An exposed strand edge, a hydrophobic patch bordered by charged side chains, and stretches of loop each ask for different chemistry from a binder. This site on the target, a bacterial protein containing a HicB-like antitoxin domain, presented all of them to a 74-residue minibinder.

Target sequence: MKSLKALRIKIKIGELWVSPELHVLLTMEDNIFVVRCLDFTVSSHGEDERDALKNLAEAIKEYILTAIENDNINTLYDPAHNKYWRMFNEREVRQLHKNFKRSMSVLTESSKKFEKLTAELTYA

Starting binder: MVVRRGDVYVFIFDDEPLERVRRYVERKPPLRLRESIEYNREVVDEKLKDDPELVRIIRSNDEAFIRELFELLS

All structures and outcomes described here were computed, and none was measured.

At the start, the binder's second strand and the following loop formed backbone hydrogen bonds with target Arg8, Lys10, Lys12 and Gly14, while its first helix lay against the target helix bearing Lys61, Leu65 and Ile68. Each candidate was made from the best design so far, called the parent, and compared with it.

## Candidate 1: position 17

Proline 17, in the binder's first helix, was changed to alanine. The proline had rested against target Lys61 and Leu65.

Predicted binding was greatly improved, and this candidate became the parent. Alanine still touched Lys61, and the binder shifted, bringing its Asp14 and Glu16 into salt bridges with that lysine. Proline lacks an amide hydrogen and restricts the backbone, so removing it may have let the helix settle more favorably.

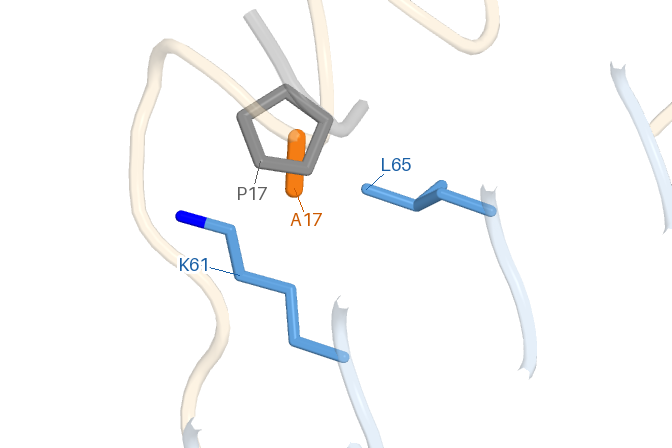
Proline 17 to alanine, with the old side chain in gray, the new one in orange, and target Lys61 and Leu65 in blue. Dashes in these pictures mark polar contacts in a single prediction; some don't hold up in repeat predictions, and the text doesn't count them.

## Candidate 2: positions 9 and 72

This candidate combined tyrosine 9 to histidine with leucine 72 to tryptophan. From the second strand, the tyrosine had contacted target Leu7, Ile9 and Leu53 and hydrogen-bonded to Glu49. The leucine, in the third helix, had touched target Trp17.

The pair sharply reduced predicted binding. Histidine kept the backbone pairing and the Leu53 contact but lost the others, while tryptophan additionally reached target Ile13. The smaller ring at position 9 may have been costly, although neither substitution was tested alone.

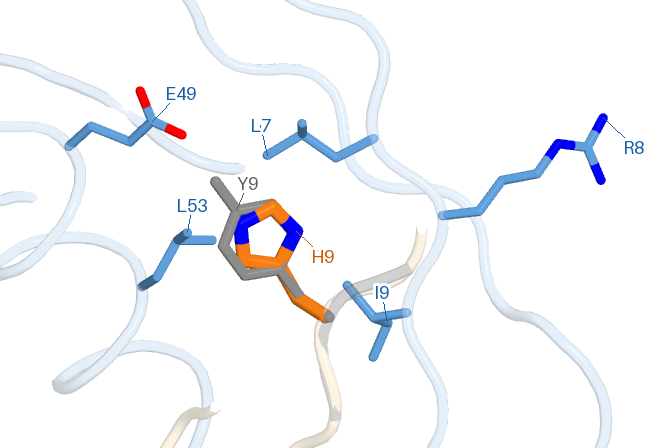
Tyrosine 9 to histidine, with target Leu7, Ile9, Glu49 and Leu53.

## Candidate 3: positions 13 and 68

Phenylalanine 13 to valine was paired with glutamate 68 to aspartate. The phenylalanine, just beyond the second strand, had sat among target Ile11, Ile13, Ile60 and Lys61. The glutamate, in the third helix, had touched target Pro20 and made a backbone hydrogen bond to Trp17.

Predicted binding was much reduced. Valine no longer reached Ile11 or Ile60, and aspartate touched Trp17 without the hydrogen bond. An underfilled hydrophobic pocket was a plausible cause, but either change could have contributed.

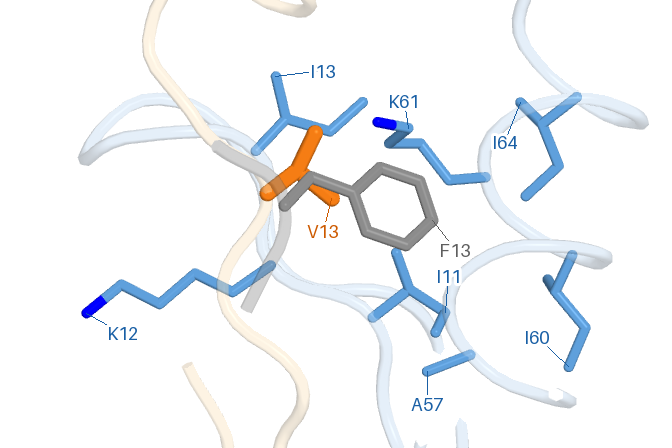
Phenylalanine 13 to valine, with target Ile11, Ile13, Ile60 and Lys61.

## Candidate 4: position 44

In the second helix, valine 44, which had leaned on target Pro79, became serine.

A large reduction in predicted binding followed. Serine hardly met the proline. A proline ring offers a nonpolar surface, which a small hydroxyl-bearing side chain probably covered less well than valine's methyl groups had.

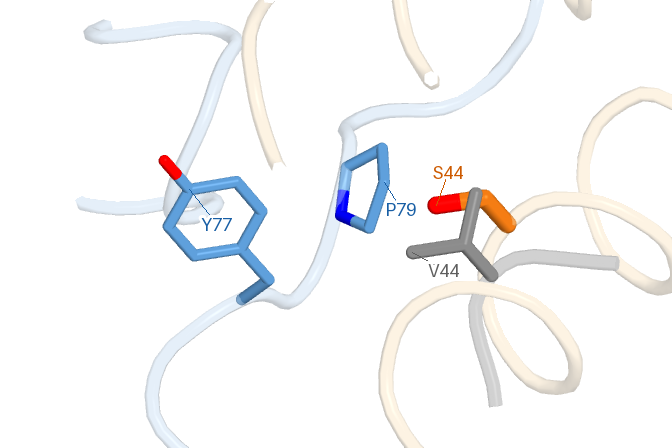
Valine 44 to serine, beside target Tyr77 and Pro79.

## Candidate 5: position 47

Lysine 47, one turn further along, was changed to glycine. It had formed a salt bridge with target Asp78 and a hydrogen bond to the backbone of Pro79.

This substitution strongly reduced predicted binding. Both interactions disappeared, leaving only a glancing contact with target Asn82. Their loss likely mattered, and glycine's flexibility may also have weakened the helix.

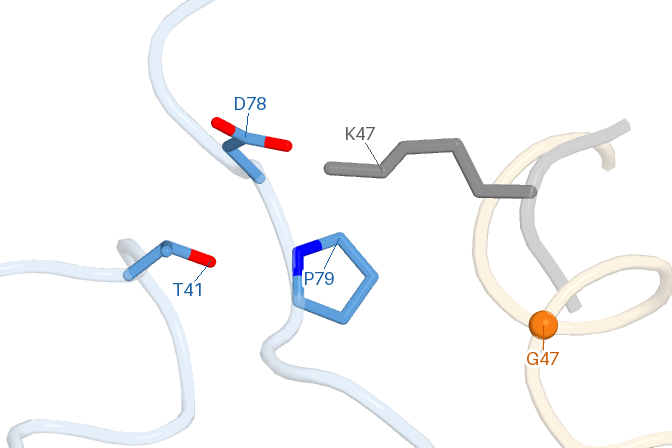
Lysine 47 to glycine, near target Thr41, Asp78 and Pro79.

## Candidate 6: position 17

The next substitution was alanine 17 to tryptophan, where the small side chain had touched target Lys61.

Predicted binding was greatly reduced. The tryptophan contacted target Ile13, Lys61 and Ile64 and hydrogen-bonded to the Lys61 backbone, but binder Glu16 lost its salt bridge and binder Leu18 left target Gly14. The bulky ring may have unsettled the helix, a reminder that a residue can gain contacts at its neighbors' expense.

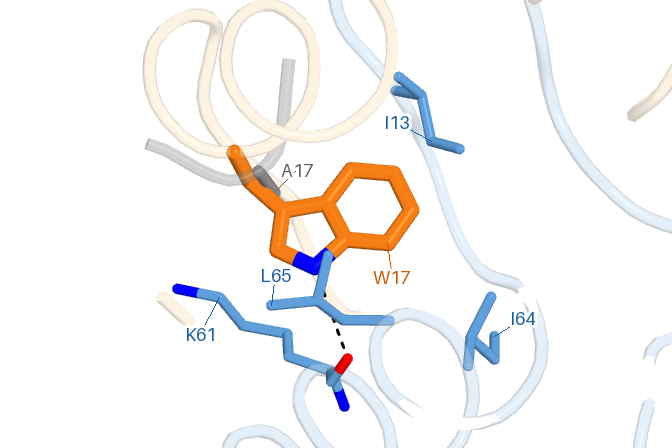
Alanine 17 to tryptophan, with target Ile13, Lys61, Ile64 and Leu65.

## Candidate 7: position 65

Phenylalanine 65, in the third helix, was changed to histidine. Its ring had been surrounded by target Ile11, Ser19, Leu22, Phe40 and Leu76.

The result was a steep reduction in predicted binding. The binder moved, and histidine met target Leu96 instead. The mostly hydrophobic pocket probably offered too little compensation for stripping water from a polar ring.

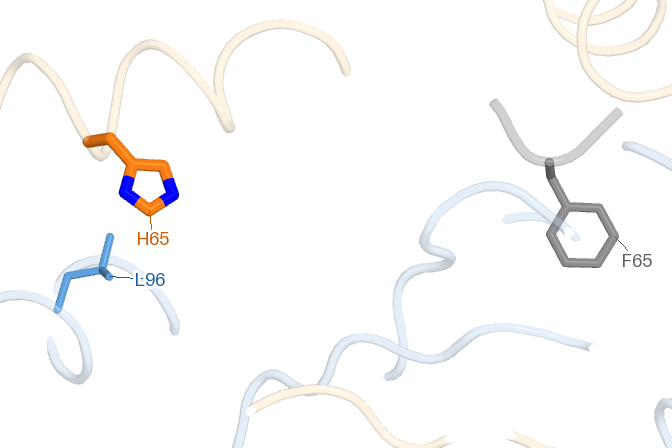
Phenylalanine 65 to histidine, with target Leu96 and the old binder superimposed on the new pose.

## Candidate 8: position 9

Tyrosine 9 to aspartate replaced the side chain that had engaged target Leu7, Ile9, Glu49 and Leu53.

Predicted binding was heavily reduced. Aspartate retained only its backbone pairing with target Lys10. As with histidine, lost nonpolar coverage was a likely factor, and here a negative charge near Glu49 may have added repulsion.

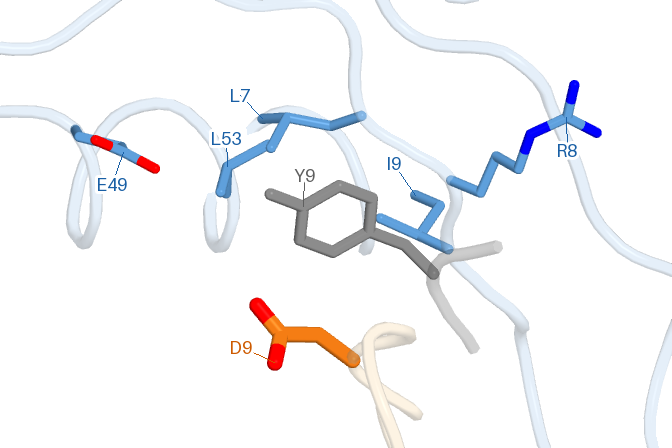
Tyrosine 9 to aspartate, with target Leu7, Arg8, Ile9, Glu49 and Leu53.

## Candidate 9: position 68

Glutamate 68 was changed to arginine. It had lain against target Pro20, with a backbone hydrogen bond to Trp17.

The substitution improved predicted binding and was carried forward in the new parent. Arginine preserved those interactions, lay along Trp17, and added hydrogen bonds to the backbone of target Leu16 and Val18. Exposed carbonyls in a loop can accept hydrogen bonds, so they probably suited arginine's donor groups better than a carboxylate.

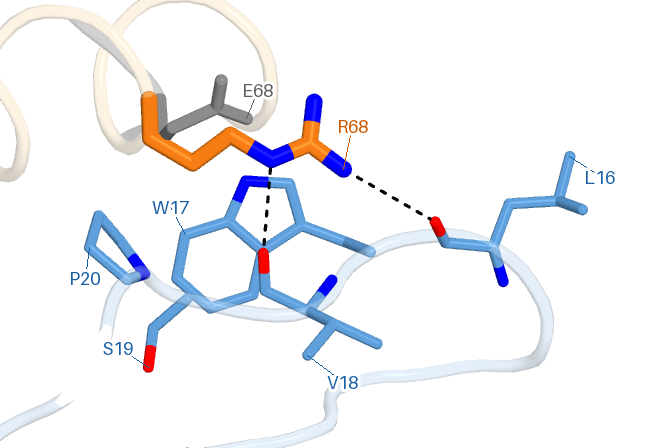
Glutamate 68 to arginine, beside target Leu16, Trp17, Val18 and Pro20.

## Candidate 10: position 36

Serine 36, in the second helix, became valine. In the parent it had hydrogen-bonded to target Asn74.

Predicted binding was reduced. Valine still touched the asparagine, but its side chain could not form a hydrogen bond, suggesting that this spot rewarded a polar partner over simple contact.

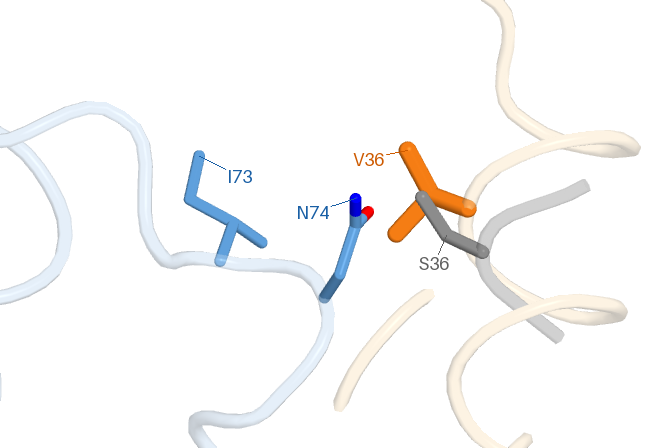
Serine 36 to valine, next to target Ile73 and Asn74.

## Candidate 11: positions 18 and 51

Leucine 18 to serine came together with aspartate 51 to glutamate. The leucine, in the first helix, had covered target Ile13 and Gly14. The aspartate, in a loop, had touched target Asn82 and formed a salt bridge with Arg86.

Together they greatly reduced predicted binding. Glutamate maintained the aspartate's interactions, whereas serine exchanged the leucine's contacts for a hydrogen bond to the Gly14 backbone. That pointed toward lost hydrophobic contact at position 18, without isolating it as the cause.

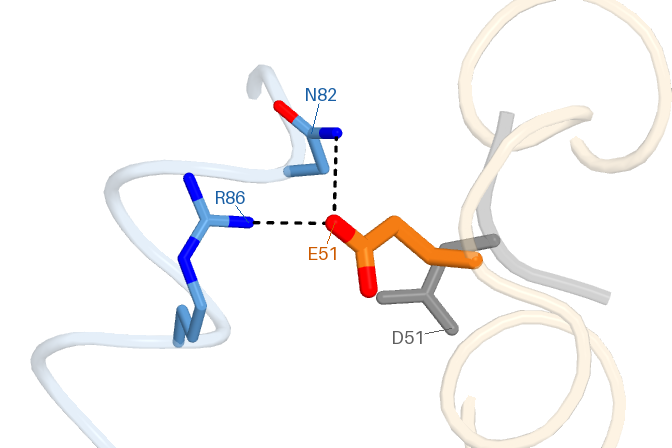
Aspartate 51 to glutamate, with target Asn82 and Arg86.

## Candidate 12: position 65

Phenylalanine 65 to tyrosine added a hydroxyl to a ring that, in this parent, had contacted target Ser19, Leu22, Phe40, Leu76 and Tyr77.

Predicted binding was sharply reduced. Tyrosine found no consistent partner on the target. Taken with the histidine result, this suggested that aromatic character was insufficient and that the pocket accommodated polar atoms poorly.

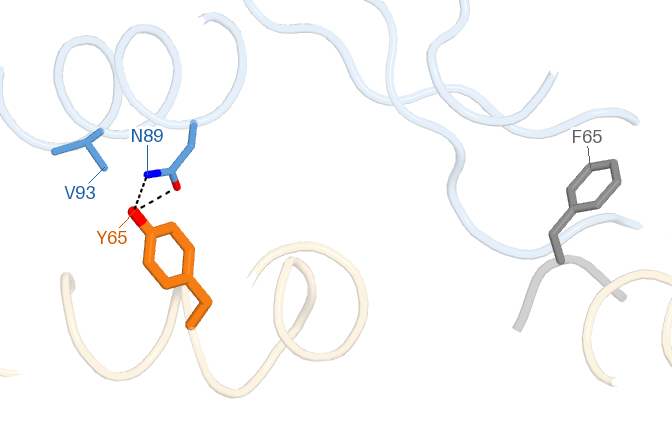
Phenylalanine 65 to tyrosine, with target Asn89 and Val93 and the old binder overlaid on the new pose.

## Candidate 13: position 12

Isoleucine 12, on the second strand, was changed to threonine. It had only grazed target Lys12.

With predicted binding essentially unchanged, the parent was retained. Threonine made fuller contact with the lysine. Both side chains branch at the beta carbon and suit strands, which may explain the tolerance.

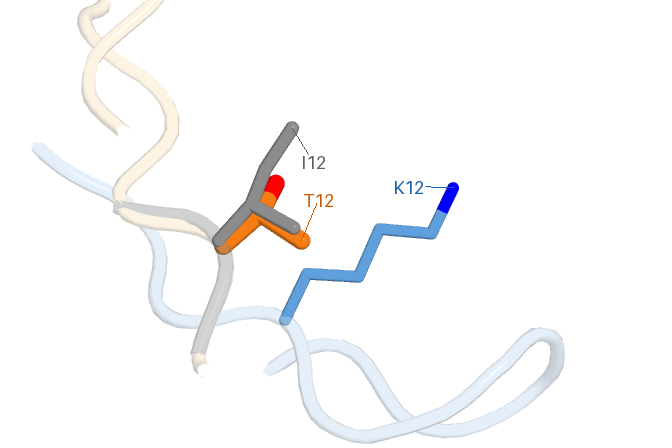
Isoleucine 12 to threonine, beside target Lys12.

## Candidate 14: positions 14 and 72

This candidate joined aspartate 14 to glutamine with leucine 72 to alanine. The aspartate had formed a salt bridge from its loop to target Lys61, and the leucine had rested on target Trp17.

There was a large reduction in predicted binding. Glutamine lost the salt bridge and merely brushed target Gly14, while alanine still touched Trp17. Further away, binder Tyr9 lost contact with target Leu7, Glu49 and Leu53. The missing charge, the smaller hydrophobic side chain, or both may have been responsible.

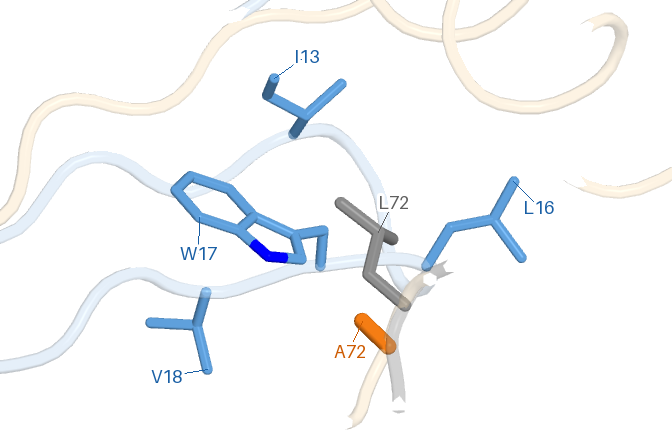
Leucine 72 to alanine, with target Ile13, Leu16, Trp17 and Val18.

## Candidate 15: position 10

Valine 10, a second-strand residue in marginal contact with target Lys10 and Lys12, became asparagine.

The substitution left predicted binding about the same and was not kept. Asparagine settled against Lys12. Side chains alternate sides along a strand, so position 10 probably faced away from the hydrophobic surface engaged by binder Tyr9 and Phe11.

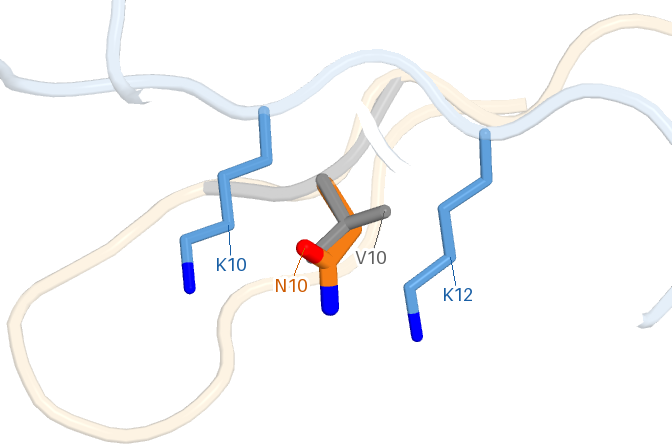
Valine 10 to asparagine, with target Lys10 and Lys12.

## Candidate 16: positions 16 and 62

Glutamate 16 and aspartate 62 were each changed to methionine. The glutamate, in the first helix, had formed a salt bridge with target Lys61 but also sat near the negatively charged target Glu62. The aspartate, in the third helix, had touched target Tyr77.

Predicted binding was improved, making this candidate the parent. Binder Met16 had no persistent target contact, while Met62 lay against Tyr77. Relief of charge repulsion, a less polar partner for the aromatic ring, or both could account for the gain.

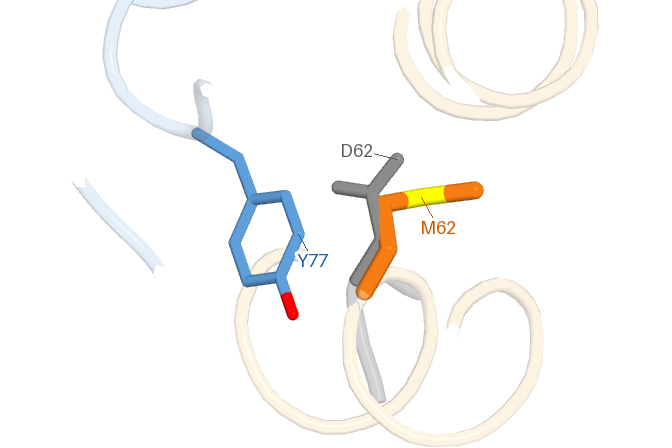
Aspartate 62 to methionine, next to target Tyr77.

## Candidate 17: position 48

Leucine 48, which had contacted target Asn82 from the second helix, was changed to phenylalanine.

Predicted binding was effectively unchanged, and the parent stayed. The ring also reached target Pro79 and Trp85, while binder Lys47 lost its contact with Pro79. The gains and losses may have offset each other.

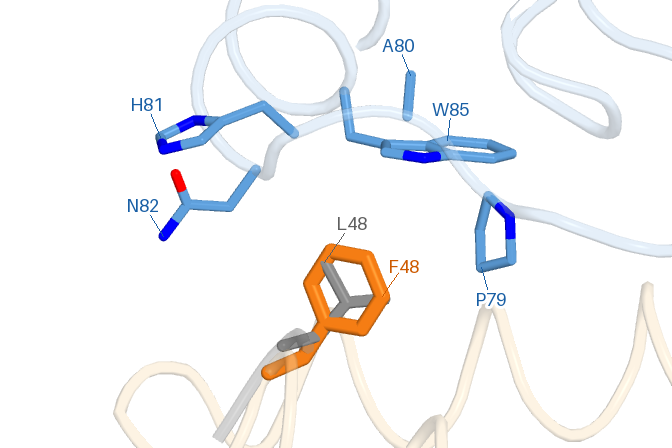
Leucine 48 to phenylalanine, with target Pro79, Asn82 and Trp85.

## The resulting design

The best design overall was candidate 16, which carried proline 17 to alanine, glutamate 68 to arginine, glutamate 16 to methionine and aspartate 62 to methionine. Its predicted binding was greatly improved over the start, and its interface was modelled with confidence.

Final binder: MVVRRGDVYVFIFDDMALERVRRYVERKPPLRLRESIEYNREVVDEKLKDDPELVRIIRSNMEAFIRRLFELLS

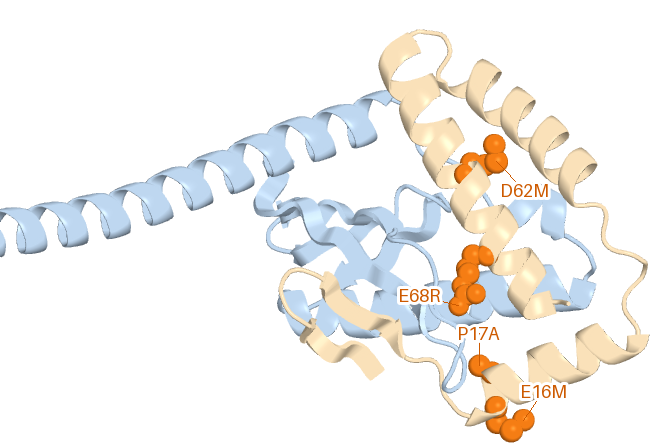
The whole final complex, with the target in pale blue, the binder in pale orange, and side chains that differ from the start as orange spheres.

## What the predictions favored

The predictions favored a binder strand paired with the target's edge, with aromatic residues at binder positions 9, 11 and 13 covering the adjacent hydrophobic surface. Tyrosine suited position 9, where it also reached target Glu49. Support for Phe11 came from contacts alone, and Phe13 was varied only in a pair. Elsewhere on the binder, the preferred nonpolar residues were phenylalanine at 65, valine at 44 and a small, helix-compatible alanine at 17. Methionines at 16 and 62 were favored jointly.

Polar residues were favored where they had specific partners: binder Arg68 for the target backbone around Trp17, Lys47 for target Asp78, and Ser36 for target Asn74. Binder positions 10, 12 and 48 tolerated the substitutions tried, without benefit.

The predictions argued against polar rings at binder position 65, proline or tryptophan at 17, and short polar replacements at 9 or 44. Paired substitutions also suggested, less conclusively, keeping binder Asp14, Leu18 and Leu72.